# An antibody Fv against a Pseudomonas AlpA family regulator

The starting design is an antibody Fv that sits across a helix and the neighboring loops of its target, an AlpA family transcriptional regulator from Pseudomonas. Every structure and binding outcome here comes from computation, not measurement.

Target: MDFIHTDSPPIFLLRLRDVMDRVGLRSSAIYQSVQRGTFPKPIRLGDSASVAWLDQEVDAWLRTRLMSRPPNPPPRKRRLKGGHEGGQIND

Starting design: VH: QVQLKQSGPGLVQPSQSLSITCTVSGFSLSGYNFHWVRQSPGKGLEWLGVILANGTKRYNTPFTSRLSINKDNSKSQVFFKMNSLQSNDTAIYYCARADGYDPFYMDYWGQGTLVTVSA VL: DILLTQSPVILSVSPGERVSFSCRASQSIRSNLHWYQQRTNGSPRLLIKYASILMSGIPSRFSGSGSGTDFTLSINSVESEDIADYYCQQTLELPFTFGAGTKLELK

Backbone model:
């Protein structure tokens, strides 16, 4: 009987701390953006209050931010940690 | 009930411009991204461009010189304009919506606008 | 541009049969593939996002699998309402591109 080696599948779910590390936002900013509809909604895990984010949707959010970056942003004072520049579209 | 309603079909003479209005209802336009896609027998489904919720625009390279996508949040309308049409631009043109955080799939589509460019 | 090759061009099946649609990408797109259904005279309808995530309101007989370059859409028991063209779309990079489609018809 042959022994089959498989690579681990990609991680598809991210917990809050993983999301914070990936996107560089504090938890309050993430949840405010979810409430405003500007960040992916989490998935509930089973019957618990625990939630996770789909990796593909967090990655898509990041890729969208990069796509939205202006080529020549105007001069600015110090900005908030983890803030975004240019493309100010109201939610 | 999410709806995207497009202005009606068009017959366009060669070298003229095409304008299509996509009017949305059932949601706030400002929170979403809008794509334009056309469908023709020769090329199938072809992505033309997107206007993101924040107003940033991206066009498919062959169209950058003649395509303009705009929106008016207060009117709940997205506008498509393409100049210098030729016979190979004959197609059905669609507007399609994507969530504001994820422009990478199109969850609702307009009914399509048949555009015929006379030979 | 990333090329998507769908096969076969036409699937002819009887009601109740299982059917699978193939989509192959010219390079890895990870899971950045989406499936659409288009009925005659209709607009595209999103069935599956990110290769395997079934959209709300889509019947559970639809499923998707795959990653990298090789992707499959399946219908485990075809119904007459499933007669349509099926398209895959990649969104790893601009320009977004679609496959040429597979037509599902009844025998």
């Amino acid at each position: 009987m042959d022994f089959i080696h498989t690579d681990s599948p990609p991680i598809f779910l991210l917990r809050l701390r993983d999301v914070m590390d990936r996107v560089g936002l504090r938890s309050s900013a993430i949840y405010q953006s979810v409430q405003r509809g500007t960040f992916p909604k989490p998935i509930r895990l089973g019957d618990s209050a625990s939630v996770a984010w789909l990796d593909q949707e967090v990655d898509a959010w990041l890729r969208t931010r990069l796509m939205s970056r202006p080529p020549n942003p105007p001069p600015r004072k110090r900005r908030l940690k983890g803030g975004h520049e240019g493309g100010q579209i109201n939610d | 009930q999410v709806q995207l309603k497009q202005s009606g079909p068009g017959l366009v003479q060669p070298s003229q411009s095409l304008s299509i209005t996509c009017t949305v209802s059932g949601f706030s336009l400002s929170g979403y991204n809008f794509h334009w896609v056309r469908q023709s027998p020769g090329k199938g489904l072809e992505w033309l461009g997107v206007i993101l919720a924040n107003g940033t625009k991206r066009y498919n390279t062959p169209f950058t010189s003649r395509l303009s996508i705009n929106k008016d949040n207060s009117k709940s309308q997205v506008f498509f304009k393409m100049n210098s049409l030729q016979s190979n631009d004959t197609a059905i043109y669609y507007c399609a919506r994507a969530d504001g955080y994820d422009p990478f799939y199109m969850d609702y589509w307009g009914q399509g606008t048949l555009v015929t460019v006379s030979a | 541009d990333i090329l998507l090759t769908q096969s076969p061009v036409i699937l002819s099946v009887s009601p109740g049969e299982r059917v699978s649609f193939s989509c192959r990408a010219s390079q890895s797109i990870r899971s950045n593939l989406h499936w659409y259904q288009q009925r005659t005279n209709g607009s595209p309808r999103l069935l599956i996002k990110y290769a395997s995530i079934l959209m709300s309101g889509i019947p559970s007989r639809f499923s998707g699998s795959g990653s990298g370059t090789d992707f499959t859409l399946s219908i485990n028991s075809v119904e007459s309402e499933d007669i349509a063209d099926y398209y895959c779309q990649q969104t790893l990079e601009l320009p977004f591109t679609f496959g040429a489609g597979t037509k599902l018809e009844l025998k």

Numbering runs sequentially along each chain, not by an antibody scheme. Binder residues are labeled heavy or light; unlabeled ones belong to the target.

Heavy Pro103 and heavy Phe104 lie along the helix, and heavy Tyr101 covers the loop from Thr38 to Pro40. CDR-H2 meets the helix end at Met67 and Ser68. The light chain supplies hydrogen bonds to Arg63 and salt bridges to Glu57 and Asp59. Each step mutates the template, meaning the best design so far, and is judged against it.

## The light-chain rim and the helix end

Step 1 puts threonine in place of light Ser31. Predicted binding is about the same, so the template stays. Serine has no steady contact, and threonine, one methyl group larger, only grazes Gln56.

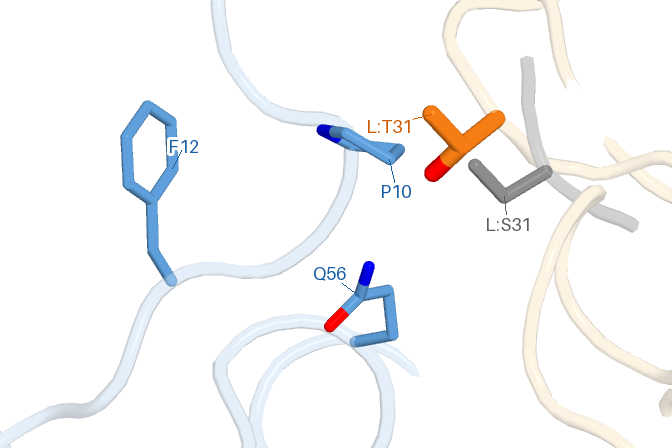
Threonine (orange) in place of light Ser31 (gray), with target Pro10, Phe12 and Gln56 in blue. Dashes in these pictures mark polar contacts in a single prediction; the text counts only contacts that most of the models share.

Step 2, valine in place of heavy Leu52, is expected to hurt and is dropped. Leucine rests against Met67 and Ser68. The shorter, beta-branched valine may not reach them, but its complex is too uncertain to show this.

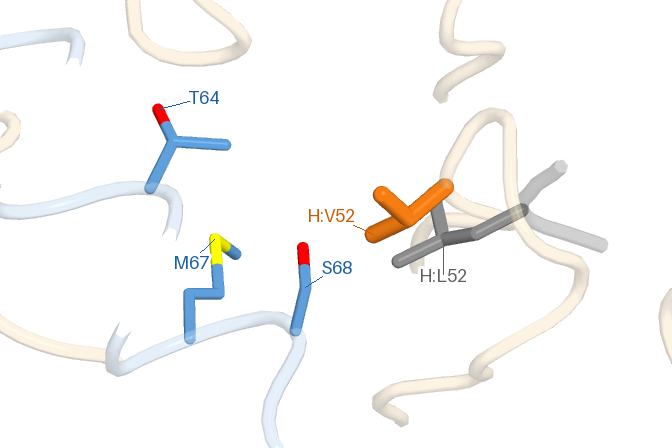
Valine in place of heavy Leu52, with Thr64, Met67 and Ser68.

Step 3 tries tyrosine in place of light Ile53 and is computed to be neutral. The ring reaches Leu54, where isoleucine had no steady partner, and heavy Tyr101 gains a backbone hydrogen bond to Thr64. Added contacts need not improve a design, and isoleucine stays.

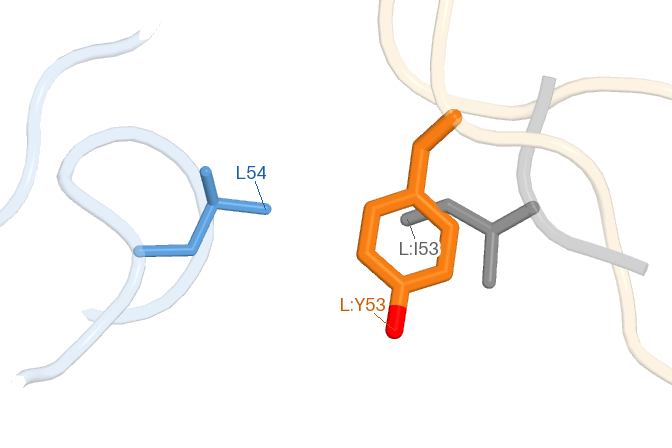
Tyrosine in place of light Ile53, with Leu54.

## The heavy chain along the helix

With histidine in place of heavy Asn33, step 4 gives a predicted gain and becomes the template. Asparagine had no steady contact, while the larger ring just reaches Thr64. Light Arg30 also loses its close approach to the like-charged Arg63, though this returns later. Such small changes explain the gain only tentatively.

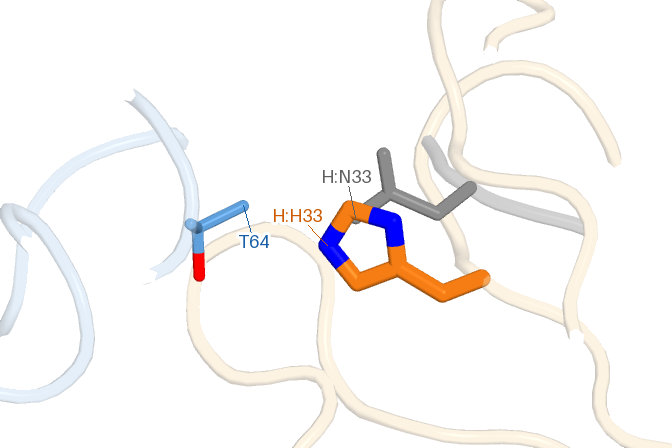
Histidine in place of heavy Asn33, with Thr64.

Step 5 combines alanine in place of heavy Gly100 with valine in place of heavy Pro103. Predicted binding is stronger, and both carry forward. Alanine brushes Thr64 as well as Gly37. Valine retains proline's packing against Thr64, extends it to Met67, and adds a backbone hydrogen bond to Thr64, plausibly because it has the amide hydrogen that proline lacks. Nearby, heavy His33 settles against Thr64, while heavy Asn54 and heavy Thr56 hydrogen-bond to the Ser68 backbone. Neither mutation can be credited separately.

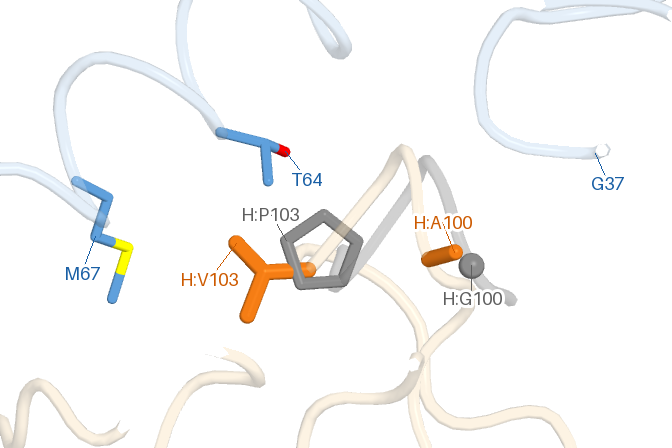
Valine in place of heavy Pro103 and alanine in place of heavy Gly100, with Gly37, Thr64 and Met67.

Step 6 pairs leucine in place of heavy Tyr101 with proline in place of heavy Phe104. The predicted loss is large, and both are discarded. Tyrosine covered Thr38, Phe39, Pro40 and Trp61, and phenylalanine spanned Ala60, Arg63 and Met67. The mutant cannot be placed reliably, so lost aromatic surface and a backbone constrained by proline are only possible causes.

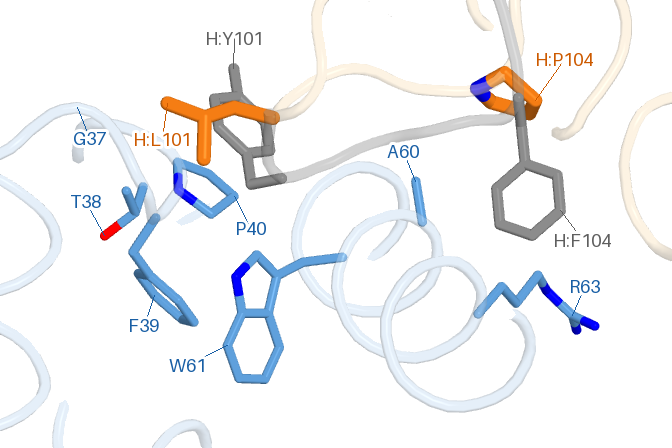
Leucine in place of heavy Tyr101 and proline in place of heavy Phe104, with Gly37 through Pro40, Ala60, Trp61 and Arg63.

Step 7 introduces tyrosine in place of heavy Leu52, isoleucine in place of heavy Arg58, glycine in place of heavy Asp99 and leucine in place of heavy Phe104. The set is computed to be strongly unfavorable and is dropped. Tyrosine adds contact with Thr64, leucine keeps phenylalanine's partners, and glycine gives up a faint touch on Gly37. Isoleucine only skims Met67 and cannot reproduce arginine's hydrogen bonds to the Met67 and Arg69 backbones. The binder shifts, with heavy Tyr101 gaining a hydrogen bond to Glu57 and heavy Asn54 losing its bond to Ser68. A loosened hold on the helix end may be responsible, though no mutation is isolated.

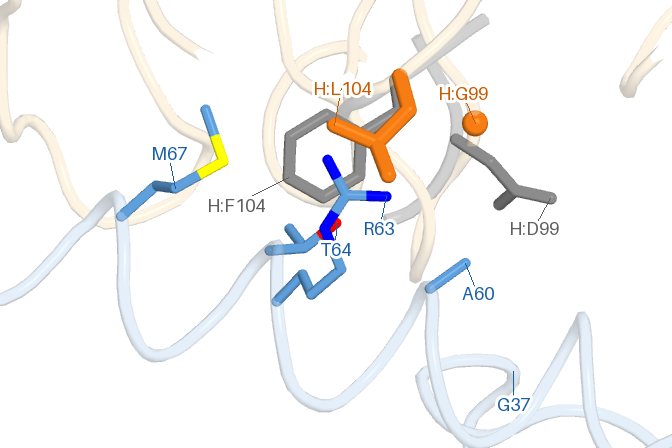
Leucine in place of heavy Phe104 and glycine in place of heavy Asp99, with Gly37, Ala60, Arg63, Thr64 and Met67.

## The edges of the site and the patch around Met67

Alanine in place of heavy Ser30, step 8, leaves predicted binding level and is not kept. Neither side chain holds a target contact. Elsewhere, light Ser31 meets Pro9, light Tyr50 leaves Ala60, and light Lys49 loses its salt bridge to Glu57, without evident net effect.

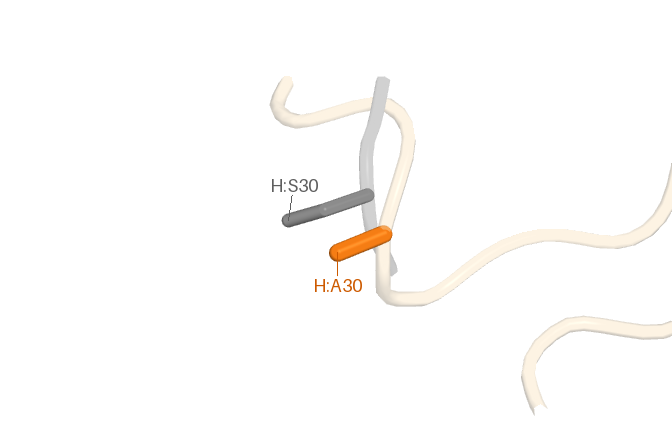
Alanine in place of heavy Ser30, with no target residue near enough to draw.

Step 9 brings tyrosine in place of heavy His33, methionine in place of heavy Phe104, asparagine in place of light Arg30 and threonine in place of light Ser31. Predicted binding is weaker, so the template stands. Tyrosine preserves the packing against Thr64, and threonine the hydrogen bond that serine now makes to Gln56. Methionine, however, keeps Arg63 but loses Ala60 and Met67. Neutral asparagine forfeits the salt bridge to Asp59, although it also removes a like charge near Arg63. Either the lost packing or the lost bridge could matter.

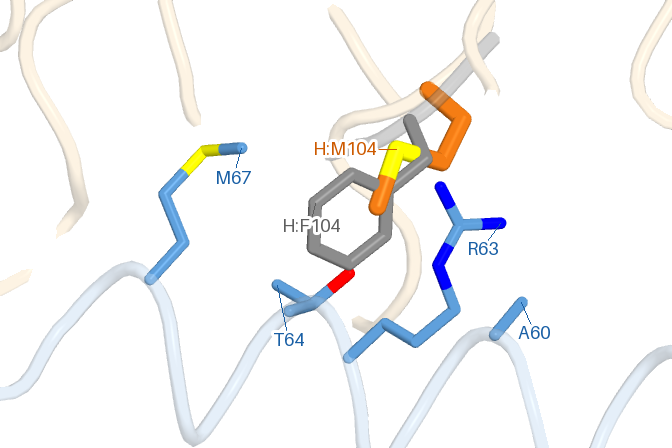
Methionine in place of heavy Phe104, with Ala60, Arg63, Thr64 and Met67.

Step 10, valine in place of heavy Thr56, is expected to help and joins the template. Exchanging a hydroxyl for a methyl sacrifices the hydrogen bond to the Ser68 backbone, but extends packing from Ser68 to Pro70. Across the interface, light Tyr50 loses contact with Ala60. The two side chains have nearly the same shape, suggesting that this spot beside the proline ring prefers a nonpolar surface.

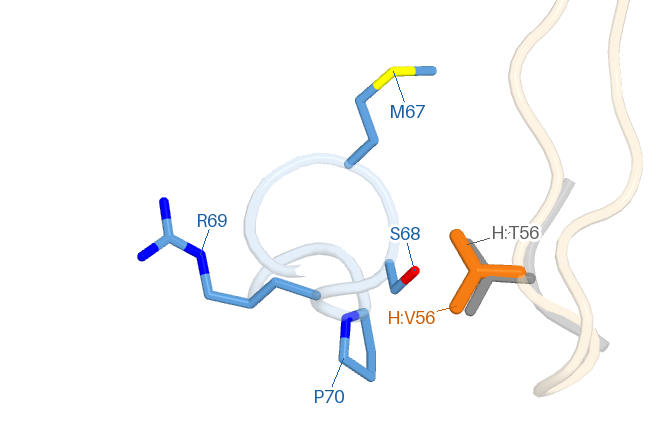
Valine in place of heavy Thr56, with Met67, Ser68, Arg69 and Pro70.

Step 11 sets leucine in place of light Thr91 and asparagine in place of light Phe96. This is a predicted loss, and neither is retained. The hydrogen bond from light position 91 to Arg63 survives, as it uses the binder's backbone. Asparagine loses phenylalanine's contact with Met67, while heavy Phe104 comes away from Ala60 and Arg63, and heavy Val56 from Ser68. The original pair may therefore help support the heavy-chain loops.

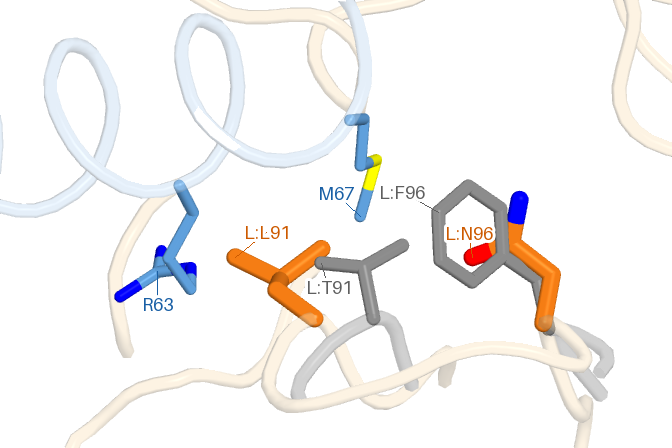
Leucine in place of light Thr91 and asparagine in place of light Phe96, with Arg63 and Met67.

## The Gln56 flank and CDR-H2

Leucine in place of light Ile53, step 12, makes no appreciable predicted difference and is set aside. A faint touch on Leu54 becomes one on Gln56, while light Ala51 gains Pro9 and heavy Val56 loses Pro70.

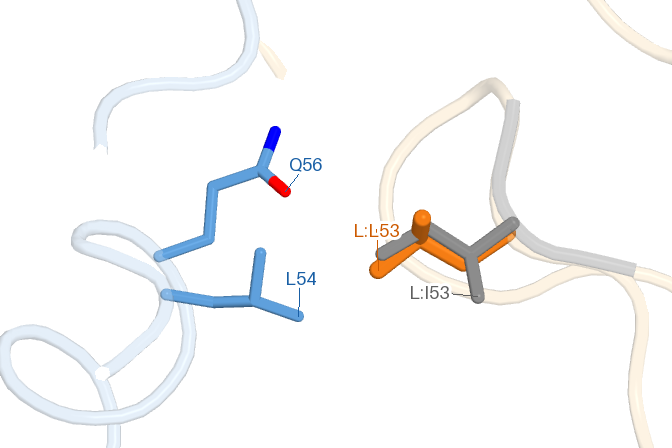
Leucine in place of light Ile53, with Leu54 and Gln56.

Step 13 revisits threonine in place of light Ser31, and predicted binding again holds steady. Threonine leans on Pro9, whereas serine has no steady partner in this template. The mutation is not adopted.

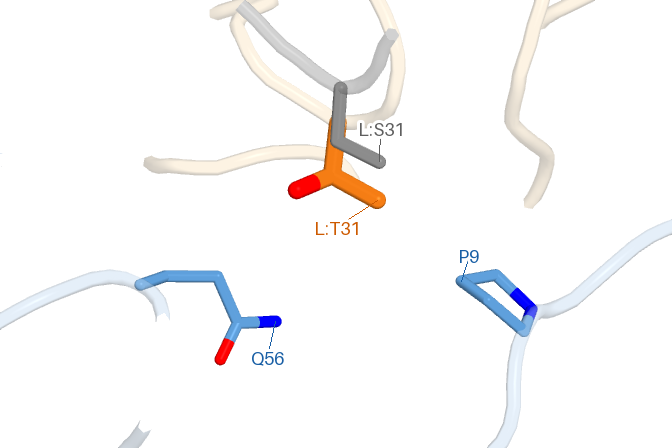
Threonine in place of light Ser31, with Pro9 and Gln56.

Step 14 introduces threonine in place of heavy Ala53, lysine in place of heavy Asp99, threonine in place of light Ser31 and leucine in place of light Ile53. The set is computed to be favorable and becomes the template. Light Thr31 gains a hydrogen bond to Gln56, and light Leu53 sits against Leu54, which isoleucine only grazed. Neither heavy position has a steady contact before or after. Heavy Ala100 gains Thr38, but heavy His33 loses its packing against Thr64, and heavy Tyr101 loses Trp61 and its backbone bond to Thr64. Each light mutation was neutral alone, so their combination or an indirect heavy-chain effect, perhaps the charge reversal, may be at work. The contacts do not settle it.

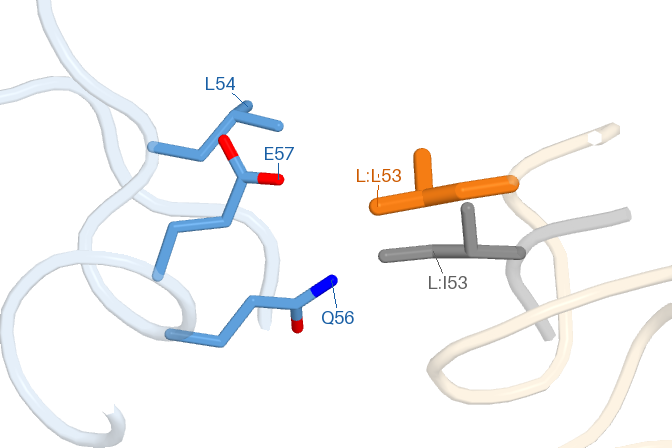
Leucine in place of light Ile53, with Leu54, Gln56 and Glu57.

With methionine in place of heavy Arg58, step 15 weakens predicted binding, so arginine stays. Methionine still lies against Met67 but cannot donate hydrogen bonds to the Met67 and Arg69 backbones. Heavy Val56 also loses Pro70, heavy Ala100 loses Thr38 and light Leu94 loses Met67, though light Ser67 gains Pro9. A helix's C-terminal end exposes carbonyl oxygens, and this result, consistent with step 7, suggests they want a donor here.

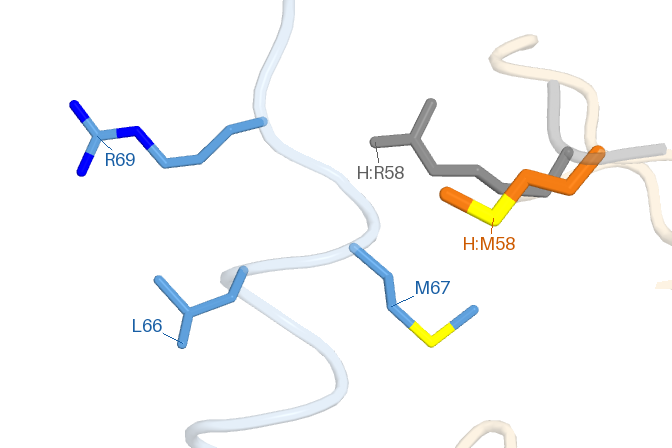
Methionine in place of heavy Arg58, with Leu66, Met67 and Arg69.

Step 16, isoleucine in place of light Thr31, is computed to be an even trade. The hydrogen bond to Gln56 gives way to packing against Pro9 and Gln56. This position seems to accept either chemistry, and threonine remains.

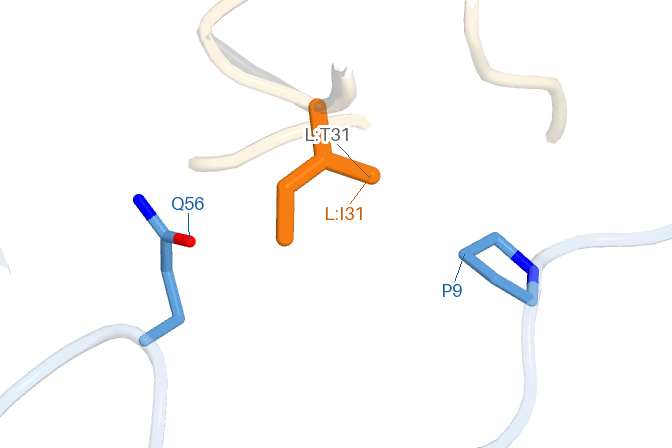
Isoleucine in place of light Thr31, with Pro9 and Gln56 and the old binder overlaid on the new pose.

Step 17 puts alanine in place of light Ser52, with essentially no predicted change. Neither residue engages the target. Light Ser67 picks up Pro9 while light Tyr50 leaves Gln56, and the template is unchanged.

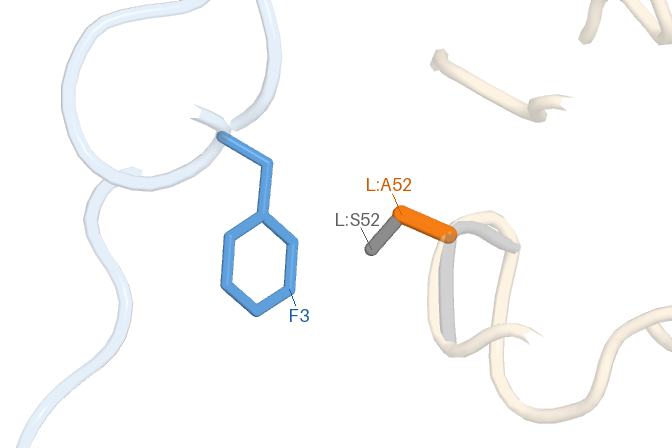
Alanine in place of light Ser52, with Phe3 and the old binder overlaid on the new pose.

## The whole interface

The best design is the template from step 14, with predicted binding far stronger than the start and a confidently modelled interface. Its heavy chain carries the new His33, Thr53, Val56, Lys99, Ala100 and Val103, and its light chain Thr31 and Leu53.

Final design: VH: QVQLKQSGPGLVQPSQSLSITCTVSGFSLSGYHFHWVRQSPGKGLEWLGVILTNGVKRYNTPFTSRLSINKDNSKSQVFFKMNSLQSNDTAIYYCARAKAYDVFYMDYWGQGTLVTVSA VL: DILLTQSPVILSVSPGERVSFSCRASQSIRTNLHWYQQRTNGSPRLLIKYASLLMSGIPSRFSGSGSGTDFTLSINSVESEDIADYYCQQTLELPFTFGAGTKLELK

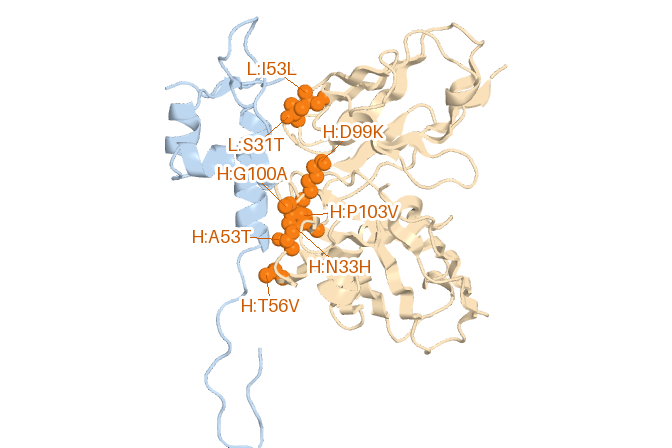
The final complex, with the target pale blue, the binder pale orange and side chains that differ from the start as orange spheres.

The predictions favor nonpolar cover around Met67, supplied by heavy Leu52, heavy Val103, heavy Phe104, light Leu94 and light Phe96, with heavy Val56 extending it to Pro70. They also favor a hydrogen-bond donor, heavy Arg58, facing the backbone at the helix end, and histidine over asparagine at heavy position 33. The preferred design keeps the ring of heavy Tyr101 over Thr38 to Pro40, positive light-chain residues opposite Glu57 and Asp59, and light-chain hydrogen bonds to Arg63.

Single mutations argue against shortening heavy Leu52 to valine or making heavy Arg58 nonpolar. Combined mutations caution, less specifically, against removing the aromatic rings of heavy Tyr101, heavy Phe104 and light Phe96, or the charge of light Arg30. Light positions 31 and 53 tolerate several side chains, but no single change tried there brings a predicted gain.